Mutating a nanobody against ribosomal protein uL14c

An arginine stands between two isoleucines on a strand of the large ribosomal subunit protein uL14c, a positive charge amid greasy side chains. This surface is our target, and the binder is a nanobody. Every structure here is computed, and every verdict on binding is inferred from those models, with nothing measured.

Target sequence: MIQPQTHLNVADNSGARELMCIRIIGASNRRYARIGDVIVAVIKEAIPNTPLERSEVIRAVVVRTCKELKRDNGMIIRYDDNAAVIIDQEGNPKGTRIFGAIARELRQKFAKIVSLAPEVL

Starting nanobody: DVQLVESGGGLVQAGGSLRLSCAASGFTYDISLSYWGRQAPGKGREWVSGISDDGDQKAYASSVKGRFTISRDNAKNTLYLQMNNLKPEDTALYYCARDPDLVSKFQYWGQGTQVTVSS

Predicted complex (target, then binder):
Amino acid sequence: MIQPQTHLNVADNSGARELMCIRIIGASNRRYARIGDVIVAVIKEAIPNTPLERSEVIRAVVVRTCKELKRDNGMIIRYDDNAAVIIDQEGNPKGTRIFGAIARELRQKFAKIVSLAPEVL
Amino acid sequence: DVQLVESGGGLVQAGGSLRLSCAASGFTYDISLSYWGRQAPGKGREWVSGISDDGDQKAYASSVKGRFTISRDNAKNTLYLQMNNLKPEDTALYYCARDPDLVSKFQYWGQGTQVTVSS
């Protein structure tokens, strides 16, 4: 689902609006990124007069996917889009707000991102 | 010291082909993200294509997808860009870059090689 060449929405107020995935970090022979995976991406669209620019290479964490996610209780969750939150090298979000729902599976590794989200499903 | 040296640029007619090379010294490509960028006169930098350290993950800007092919030879510590069906819009200074920490603000840059496509 999410692989190199896949476009993602940006789910934060960092200044970027659209990304394209160029590498999946830590994917041992996997071709697809999952919720909670970190990707390297290039900015395809950004808001004018922000620190982030088109063609800039950044890191982001996948916070929503269109691919179905099966949870331990048998619940299946699927989001309406593929979306990511831009992060620094330490995993901290560059933005101050998160837009839309994000997966609760992010809490263990990305608690700061979860704390900024309006809805965690 | 880390150095990146691009070569293979030149003047070519529209529809033609060129192969760019980027030789690295002081590090190896097998531990970093490698990519090609370009900058046309009076325009900002444009990311063109990238390749993972093992070569399994490749990506291309929409403007070049299907025409350009990125590859690497880790034994020679060299990055390549095969450019086919060149268009005047491809005229730019082409440079290679390496990001050992995958952070856009800390990168190594070559001096670039000029590609000029005449109509």
């Amino acid at each position: 689902m999410i692989q190199p060449q896949t476009h993602l929405n940006v789910a934060d107020n960092s200044g970027a609006r659209e990304l394209m995935c160029i590498r999946i970090i830590g994917a041992s022979n996997r071709r697809y990124a999952r919720i909670g995976d970190v990707i390297v991406a290039v900015i395809k669209e950004a808001i004018p007069n922000t620190p982030l620019e088109r063609s800039e290479v950044i890191r982001a964490v996948v916070v929503r996917t269109c691919k179905e996610l099966k949870r331990d209780n048998g619940m299946i969750i699927r989001y309406d889009d593929n979306a990511a939150v831009i992060i620094d090298q330490e995993g901290n979000p560059k933005g101050t707000r998160i837009f839309g729902a994000i997966a609760r599976e992010l809490r263990q590794k990305f608690a700061k991102i979860v704390s900024l989200a309006p809805e965690v499903l | 010291d880390v150095q990146l040296v691009e070569s293979g640029g030149g003047l070519v007619q529209a529809g033609g082909s060129l192969r760019l090379s980027c030789a690295a010294s002081g590090f190896t490509y097998d531990i970093s993200l490698s990519y090609w960028g370009r900058q046309a006169p009076g325009k900002g930098r444009e990311w063109v294509s990238g390749i993972s350290d093992d070569g399994d993950q490749k990506a291309y800007a929409s403007s070049v997808k299907g025409r350009f092919t990125i590859s690497r030879d880790n034994a020679k510590n060299t990055l390549y860009l095969q450019m086919n069906n060149l268009k005047p819009e491809d005229t730019a200074l082409y440079y290679c870059a390496r990001d050992p920490d995958l952070v856009s603000k800390f990168q190594y840059w070559g001096q670039g090689t000029q590609v000029t496509v005449s109509s």

Numbering runs sequentially along each chain, not by an antibody scheme. At the start, the binder's CDR1 and CDR2 loops meet target Ile22 and Arg23, its framework Trp47 lies over target Met20, Ile22 and Val42, and its CDR3 reaches target Ile25 and Gln89. Each mutation is made on the working design, the best one so far.

Does Lys58Ile strengthen the nanobody's modelled binding to the target?

Prediction: Yes, it does, and Ile58 enters the working design. Both the lysine and the isoleucine at this CDR2 position only graze target Pro4 and Gln5, so the contacts do not explain the gain.

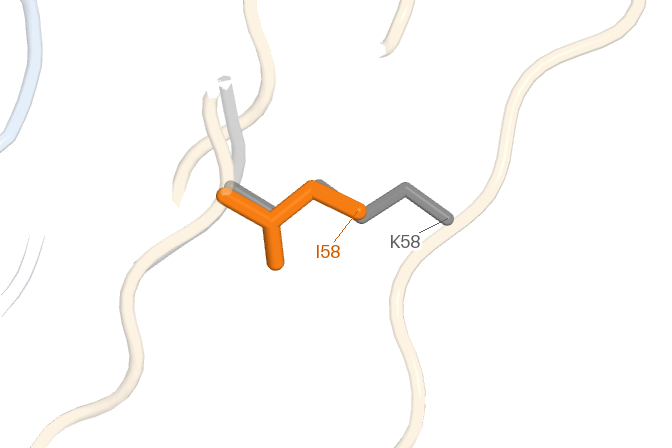
Lys58Ile, with the old side chain in gray and the new in orange; target residues, blue in these close-ups, are too distant to be drawn here. In every panel, a dashed line is a polar contact in that particular model; only those that persist from model to model count as bonds in the text.

Is Ser52Gly a neutral change as far as binding goes?

Prediction: No, it is detrimental, and serine stays. Ser52 in CDR2 rests against target Arg23, which glycine hardly reaches. Removing the side chain probably costs that support and may loosen the loop.

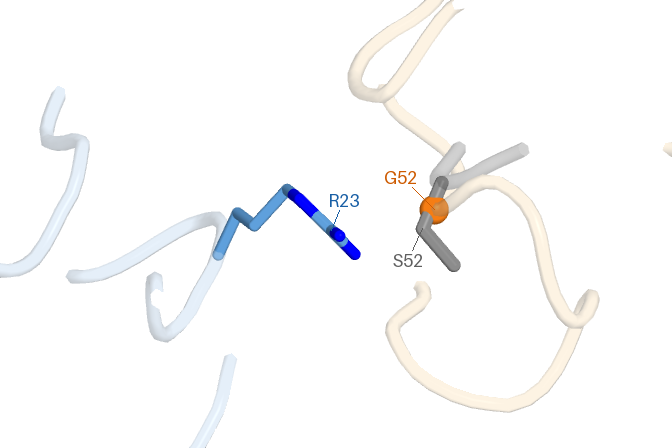
Ser52Gly beside target Arg23.

How does the Ser104Tyr design stack up against the working design?

Prediction: Roughly level, so it is not kept. In CDR3, Ser104 just brushes target Arg59 and Gln89, whereas tyrosine lies against target Ile58. An aromatic ring suits a hydrophobic neighbour, yet this contact brings no clear benefit.

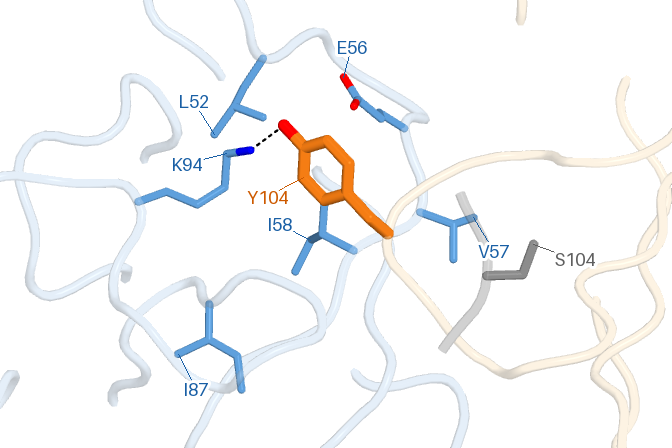
Ser104Tyr near target Val57, Ile58 and Ile87, with the old binder laid onto the new pose.

Does Asp53Ile weaken the computed interaction?

Prediction: Yes, severely, and aspartate is retained. Asp53 in CDR2 forms a salt bridge with target Arg23. With isoleucine the binder cannot be placed reliably, so its contacts are unknown, but losing the charge pair is the likely cause.

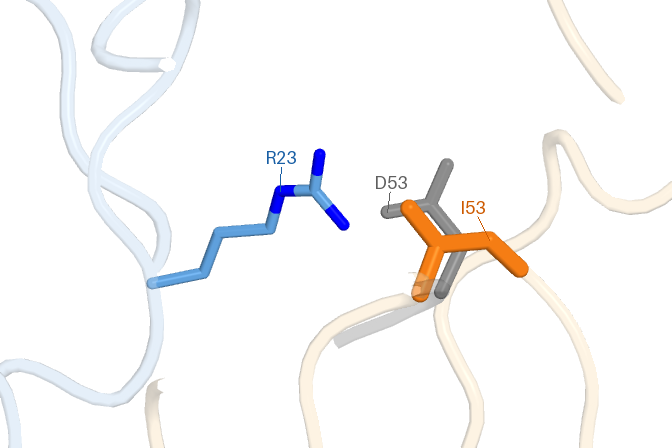
Asp53Ile and target Arg23, with the variant laid onto the earlier pose.

Is Asp99Ile an upgrade over the working design?

Prediction: Yes, it is an upgrade, and we carry it forward. Asp99 in CDR3 has no lasting partner on the target, while isoleucine settles against target Val57. Trading an unpartnered charge for a hydrophobic contact plausibly accounts for the gain.

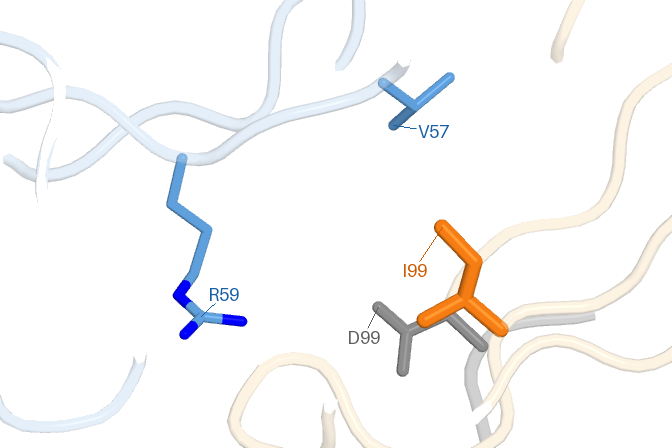
Asp99Ile with target Val57 and Arg59.

Is Ser52Lys expected to strengthen binding?

Prediction: No, binding gets much weaker, and Ser52 remains. Lysine still lies against target Arg23, as serine does, but it brings its own positive charge close to the arginine's. Repulsion is the natural reading, perhaps worsened by the extra bulk.

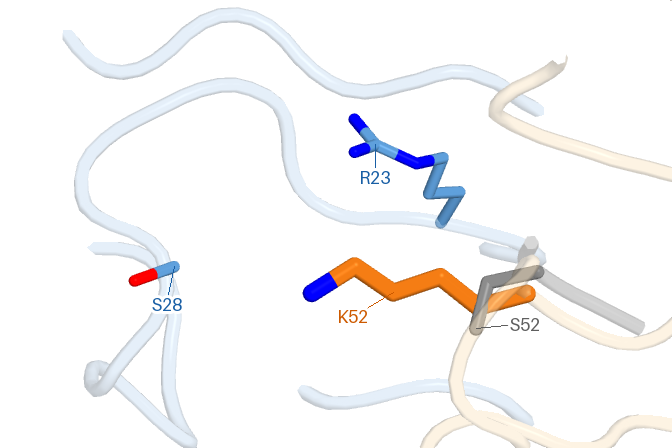
Ser52Lys with target Arg23 and Ser28.

Is Ser104Thr neutral for binding?

Prediction: No, it is beneficial, and Thr104 joins the working design. Serine's glancing contact with target Arg59 and Gln89 gives way to packing against Val40 and Arg59, although binder Lys105 eases off target Gln89. Threonine's added methyl group seems to find a useful fit that the much larger tyrosine, tried on an earlier working design, does not.

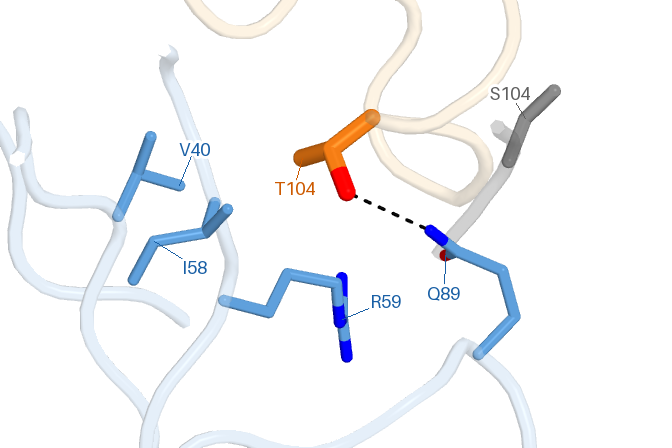
Ser104Thr among target Val40, Ile58, Arg59 and Gln89, with the old binder laid onto the new pose.

Where does Gln57Tyr stand against the working design?

Prediction: Far behind it, so we keep glutamine. Gln57 in CDR2 nestles against target Pro4, Arg23 and Ile24 and hydrogen-bonds to the Ile24 backbone. The tyrosine design yields no trustworthy placement; presumably a rigid ring cannot reproduce the flexible amide's fit and bond.

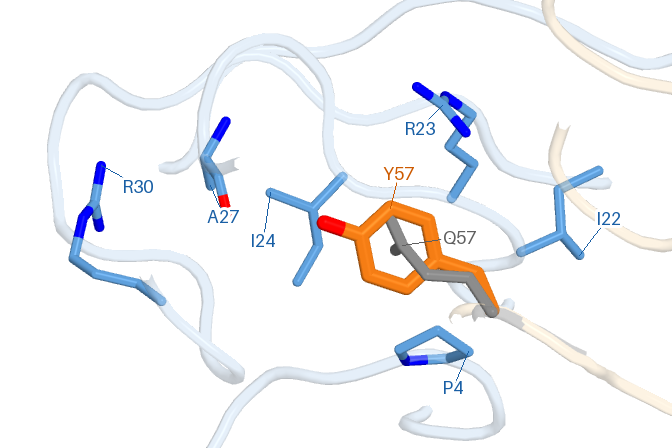
Gln57Tyr near target Pro4, Arg23 and Ile24, with the variant laid onto the earlier pose.

Does Ser52Val weaken the modelled interaction?

Prediction: Yes, greatly, and the mutation is dropped. Valine keeps contact with target Arg23, but that arginine loses its salt bridge to binder Asp53 and its backbone hydrogen bond with binder Ser32. The bond between binder Trp47 and target Ser55 also goes, and a new contact from binder Thr104 to target Val57 does not compensate. A branched side chain apparently crowds the network around the arginine.

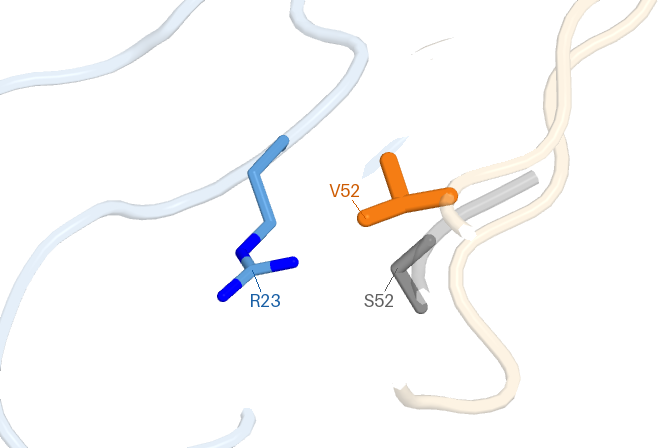
Ser52Val next to target Arg23.

Is Ala59Leu an upgrade for binding?

Prediction: No, it is a steep downgrade, and alanine stays. Either residue at this CDR2 position touches target Gln5 and Ile22, but with leucine the binder shifts. Binder Arg45 and Trp47 lose their original hydrogen bonds to target Ser55, while Trp47 makes a different one and binder Glu46 moves against that serine. Leucine probably needs more room than the site offers.

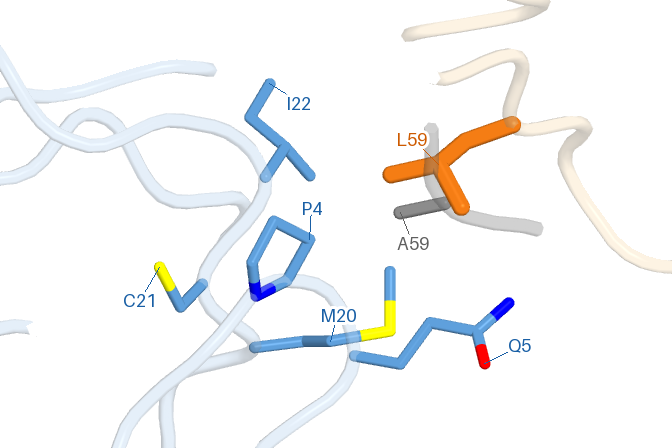
Ala59Leu facing target Pro4, Gln5, Met20, Cys21 and Ile22.

Does Leu102Ile strengthen computed binding?

Prediction: No, binding gets weaker, so leucine is retained. Both isomers only skim target Arg59 and Gln89 from CDR3, which explains little. Elsewhere, binder Arg45 loses its backbone hydrogen bond to target Ser55, suggesting that the altered branching affects how the binder sits.

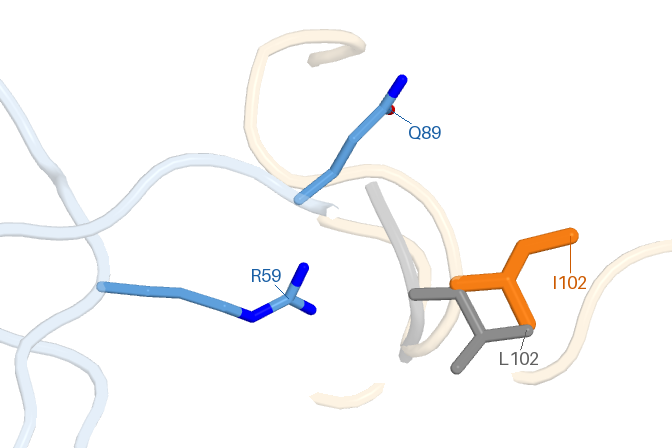
Leu102Ile with target Arg59 and Gln89.

Is Lys105Leu a neutral mutation?

Prediction: No, it helps, and Leu105 is carried forward. Lys105 in CDR3 scarcely meets target Gln89, whereas leucine tucks against target Val40, Val57, Ile58 and Arg59. Binder Leu102 also gains target Val40. In exchange, binder Ile99 and Gln107 lose their contacts with target Val57, and Thr104 its packing with target Arg59. Covering this largely hydrophobic patch appears to outweigh those losses.

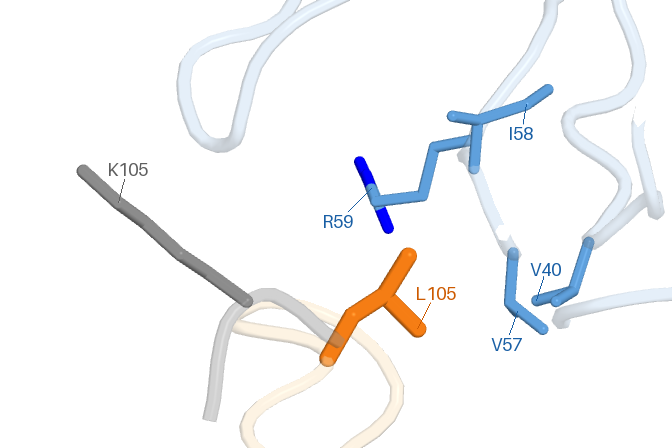
Lys105Leu among target Val40, Val57, Ile58 and Arg59, with the old binder laid onto the new pose.

How does Ser32Asp compare with the working design?

Prediction: About level, and serine is kept. Ser32 in CDR1 shares a backbone hydrogen bond with target Arg23. Aspartate offers an opposite charge but makes only faint contact with the arginine, and no new salt bridge forms.

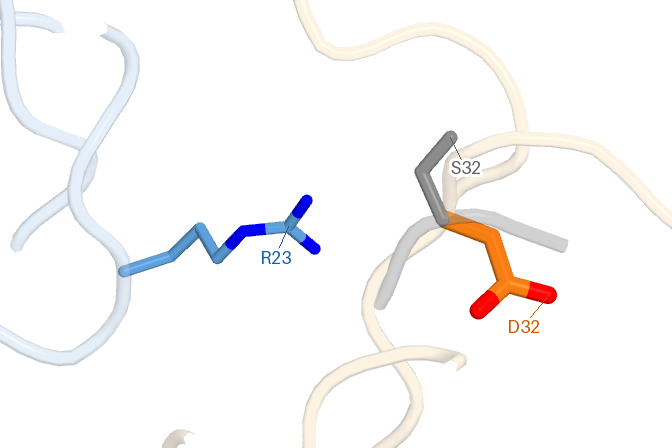
Ser32Asp beside target Arg23.

Is Leu33Met expected to weaken the interaction?

Prediction: No, it is essentially unaffected, and we stay with leucine. Leu33 in CDR1 leans on target Ile22; methionine does the same and also reaches Arg23. Either hydrophobic side chain seems adequate here.

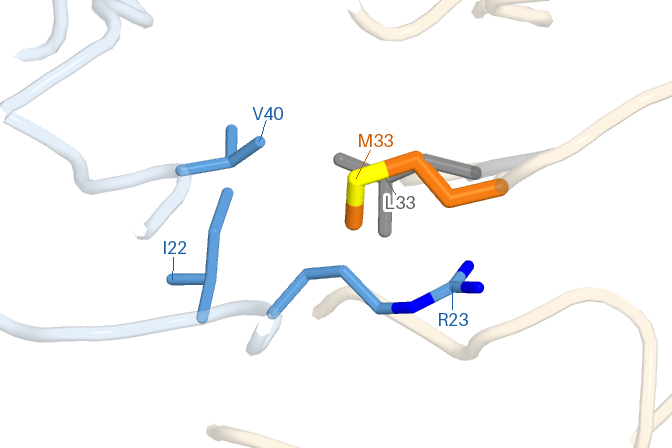
Leu33Met with target Ile22, Arg23 and Val40.

Is Ala59Phe a step up from the working design?

Prediction: No, it is a long step down, and Ala59 remains. Phenylalanine adds target Pro4 and Met20 to alanine's partners, Gln5 and Ile22, and new contacts appear elsewhere. However, binder Trp47 loses target Ile22 and its hydrogen bond to Ser55, and binder Ser52 comes away from target Arg23. As with leucine, bulk here seems to disturb contacts worth more than those it creates.

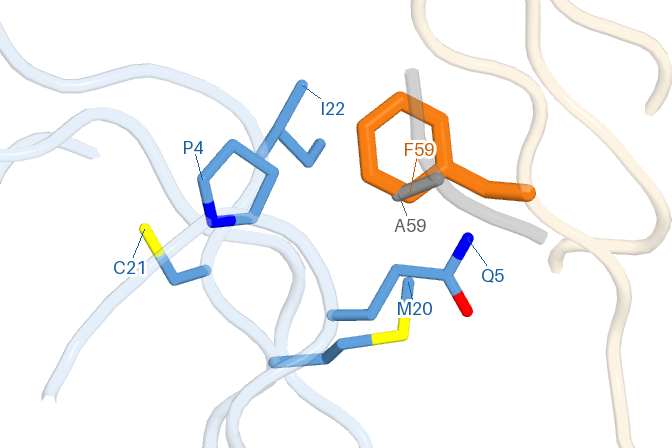
Ala59Phe facing target Pro4, Gln5, Met20, Cys21 and Ile22.

Does Tyr29Asp strengthen modelled binding?

Prediction: No, binding stays about the same, and the mutation is not adopted. Neither residue at this CDR1 position holds a consistent contact with the target, which is probably why so large a chemical change matters so little.

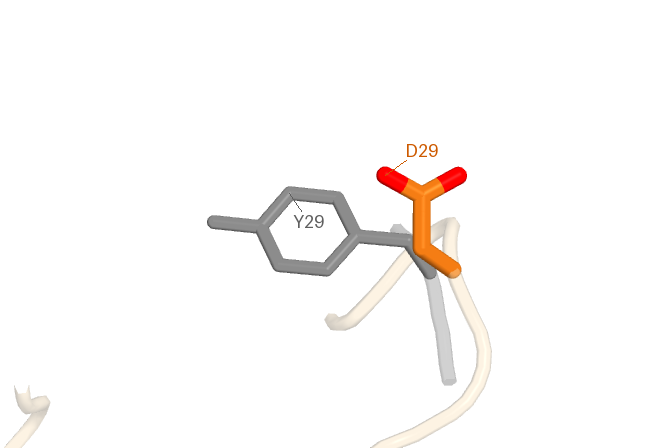
Tyr29Asp, with no target residue near enough to be drawn.

The best design overall combines Lys58Ile, Asp99Ile, Ser104Thr and Lys105Leu. It is predicted to bind far better than the start, with a confidently modelled interface.

Final nanobody: DVQLVESGGGLVQAGGSLRLSCAASGFTYDISLSYWGRQAPGKGREWVSGISDDGDQIAYASSVKGRFTISRDNAKNTLYLQMNNLKPEDTALYYCARIPDLVTLFQYWGQGTQVTVSS

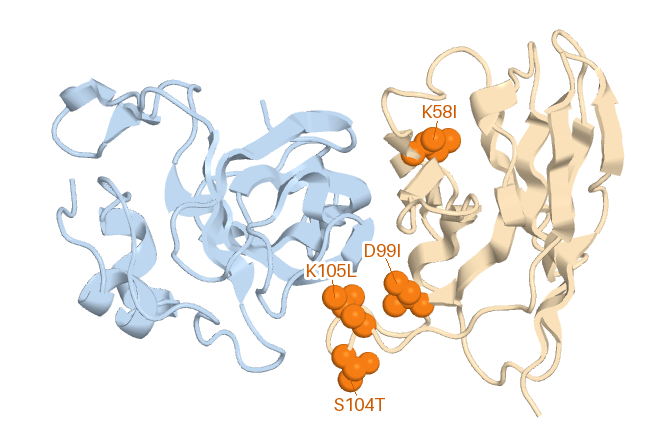
The whole final complex, with the target in pale blue, the binder in pale orange and the side chains that differ from the start as orange spheres.

What, then, does this target want from a binder? Around target Arg23, the predictions favor a closely fitted polar arrangement: a negative charge at binder position 53, a small serine at 52, and a glutamine at 57 that bonds to the backbone of target Ile24. Nearby they favor a small alanine at binder position 59, which appears to let Trp47 stay seated on target Met20, Ile22, Val42 and Ser55. Binder Arg45 adds a salt bridge to target Glu53.

Toward the target's Val40, Val57 and Ile58, the predictions favor aliphatic side chains in CDR3, with leucines at 102 and 105 carrying much of the final contact. They also favor binder Ile58, Ile99 and Thr104 over the residues these replace, though none is a main contact in the final complex. They argue against removing the charge at 53, putting a tyrosine at 57, adding bulk at 59, using isoleucine at 102, or giving 52 a positive charge, a branch or no side chain at all. Extra contact alone is no guarantee of better predicted binding, least of all when it disturbs target Arg23 or binder Trp47.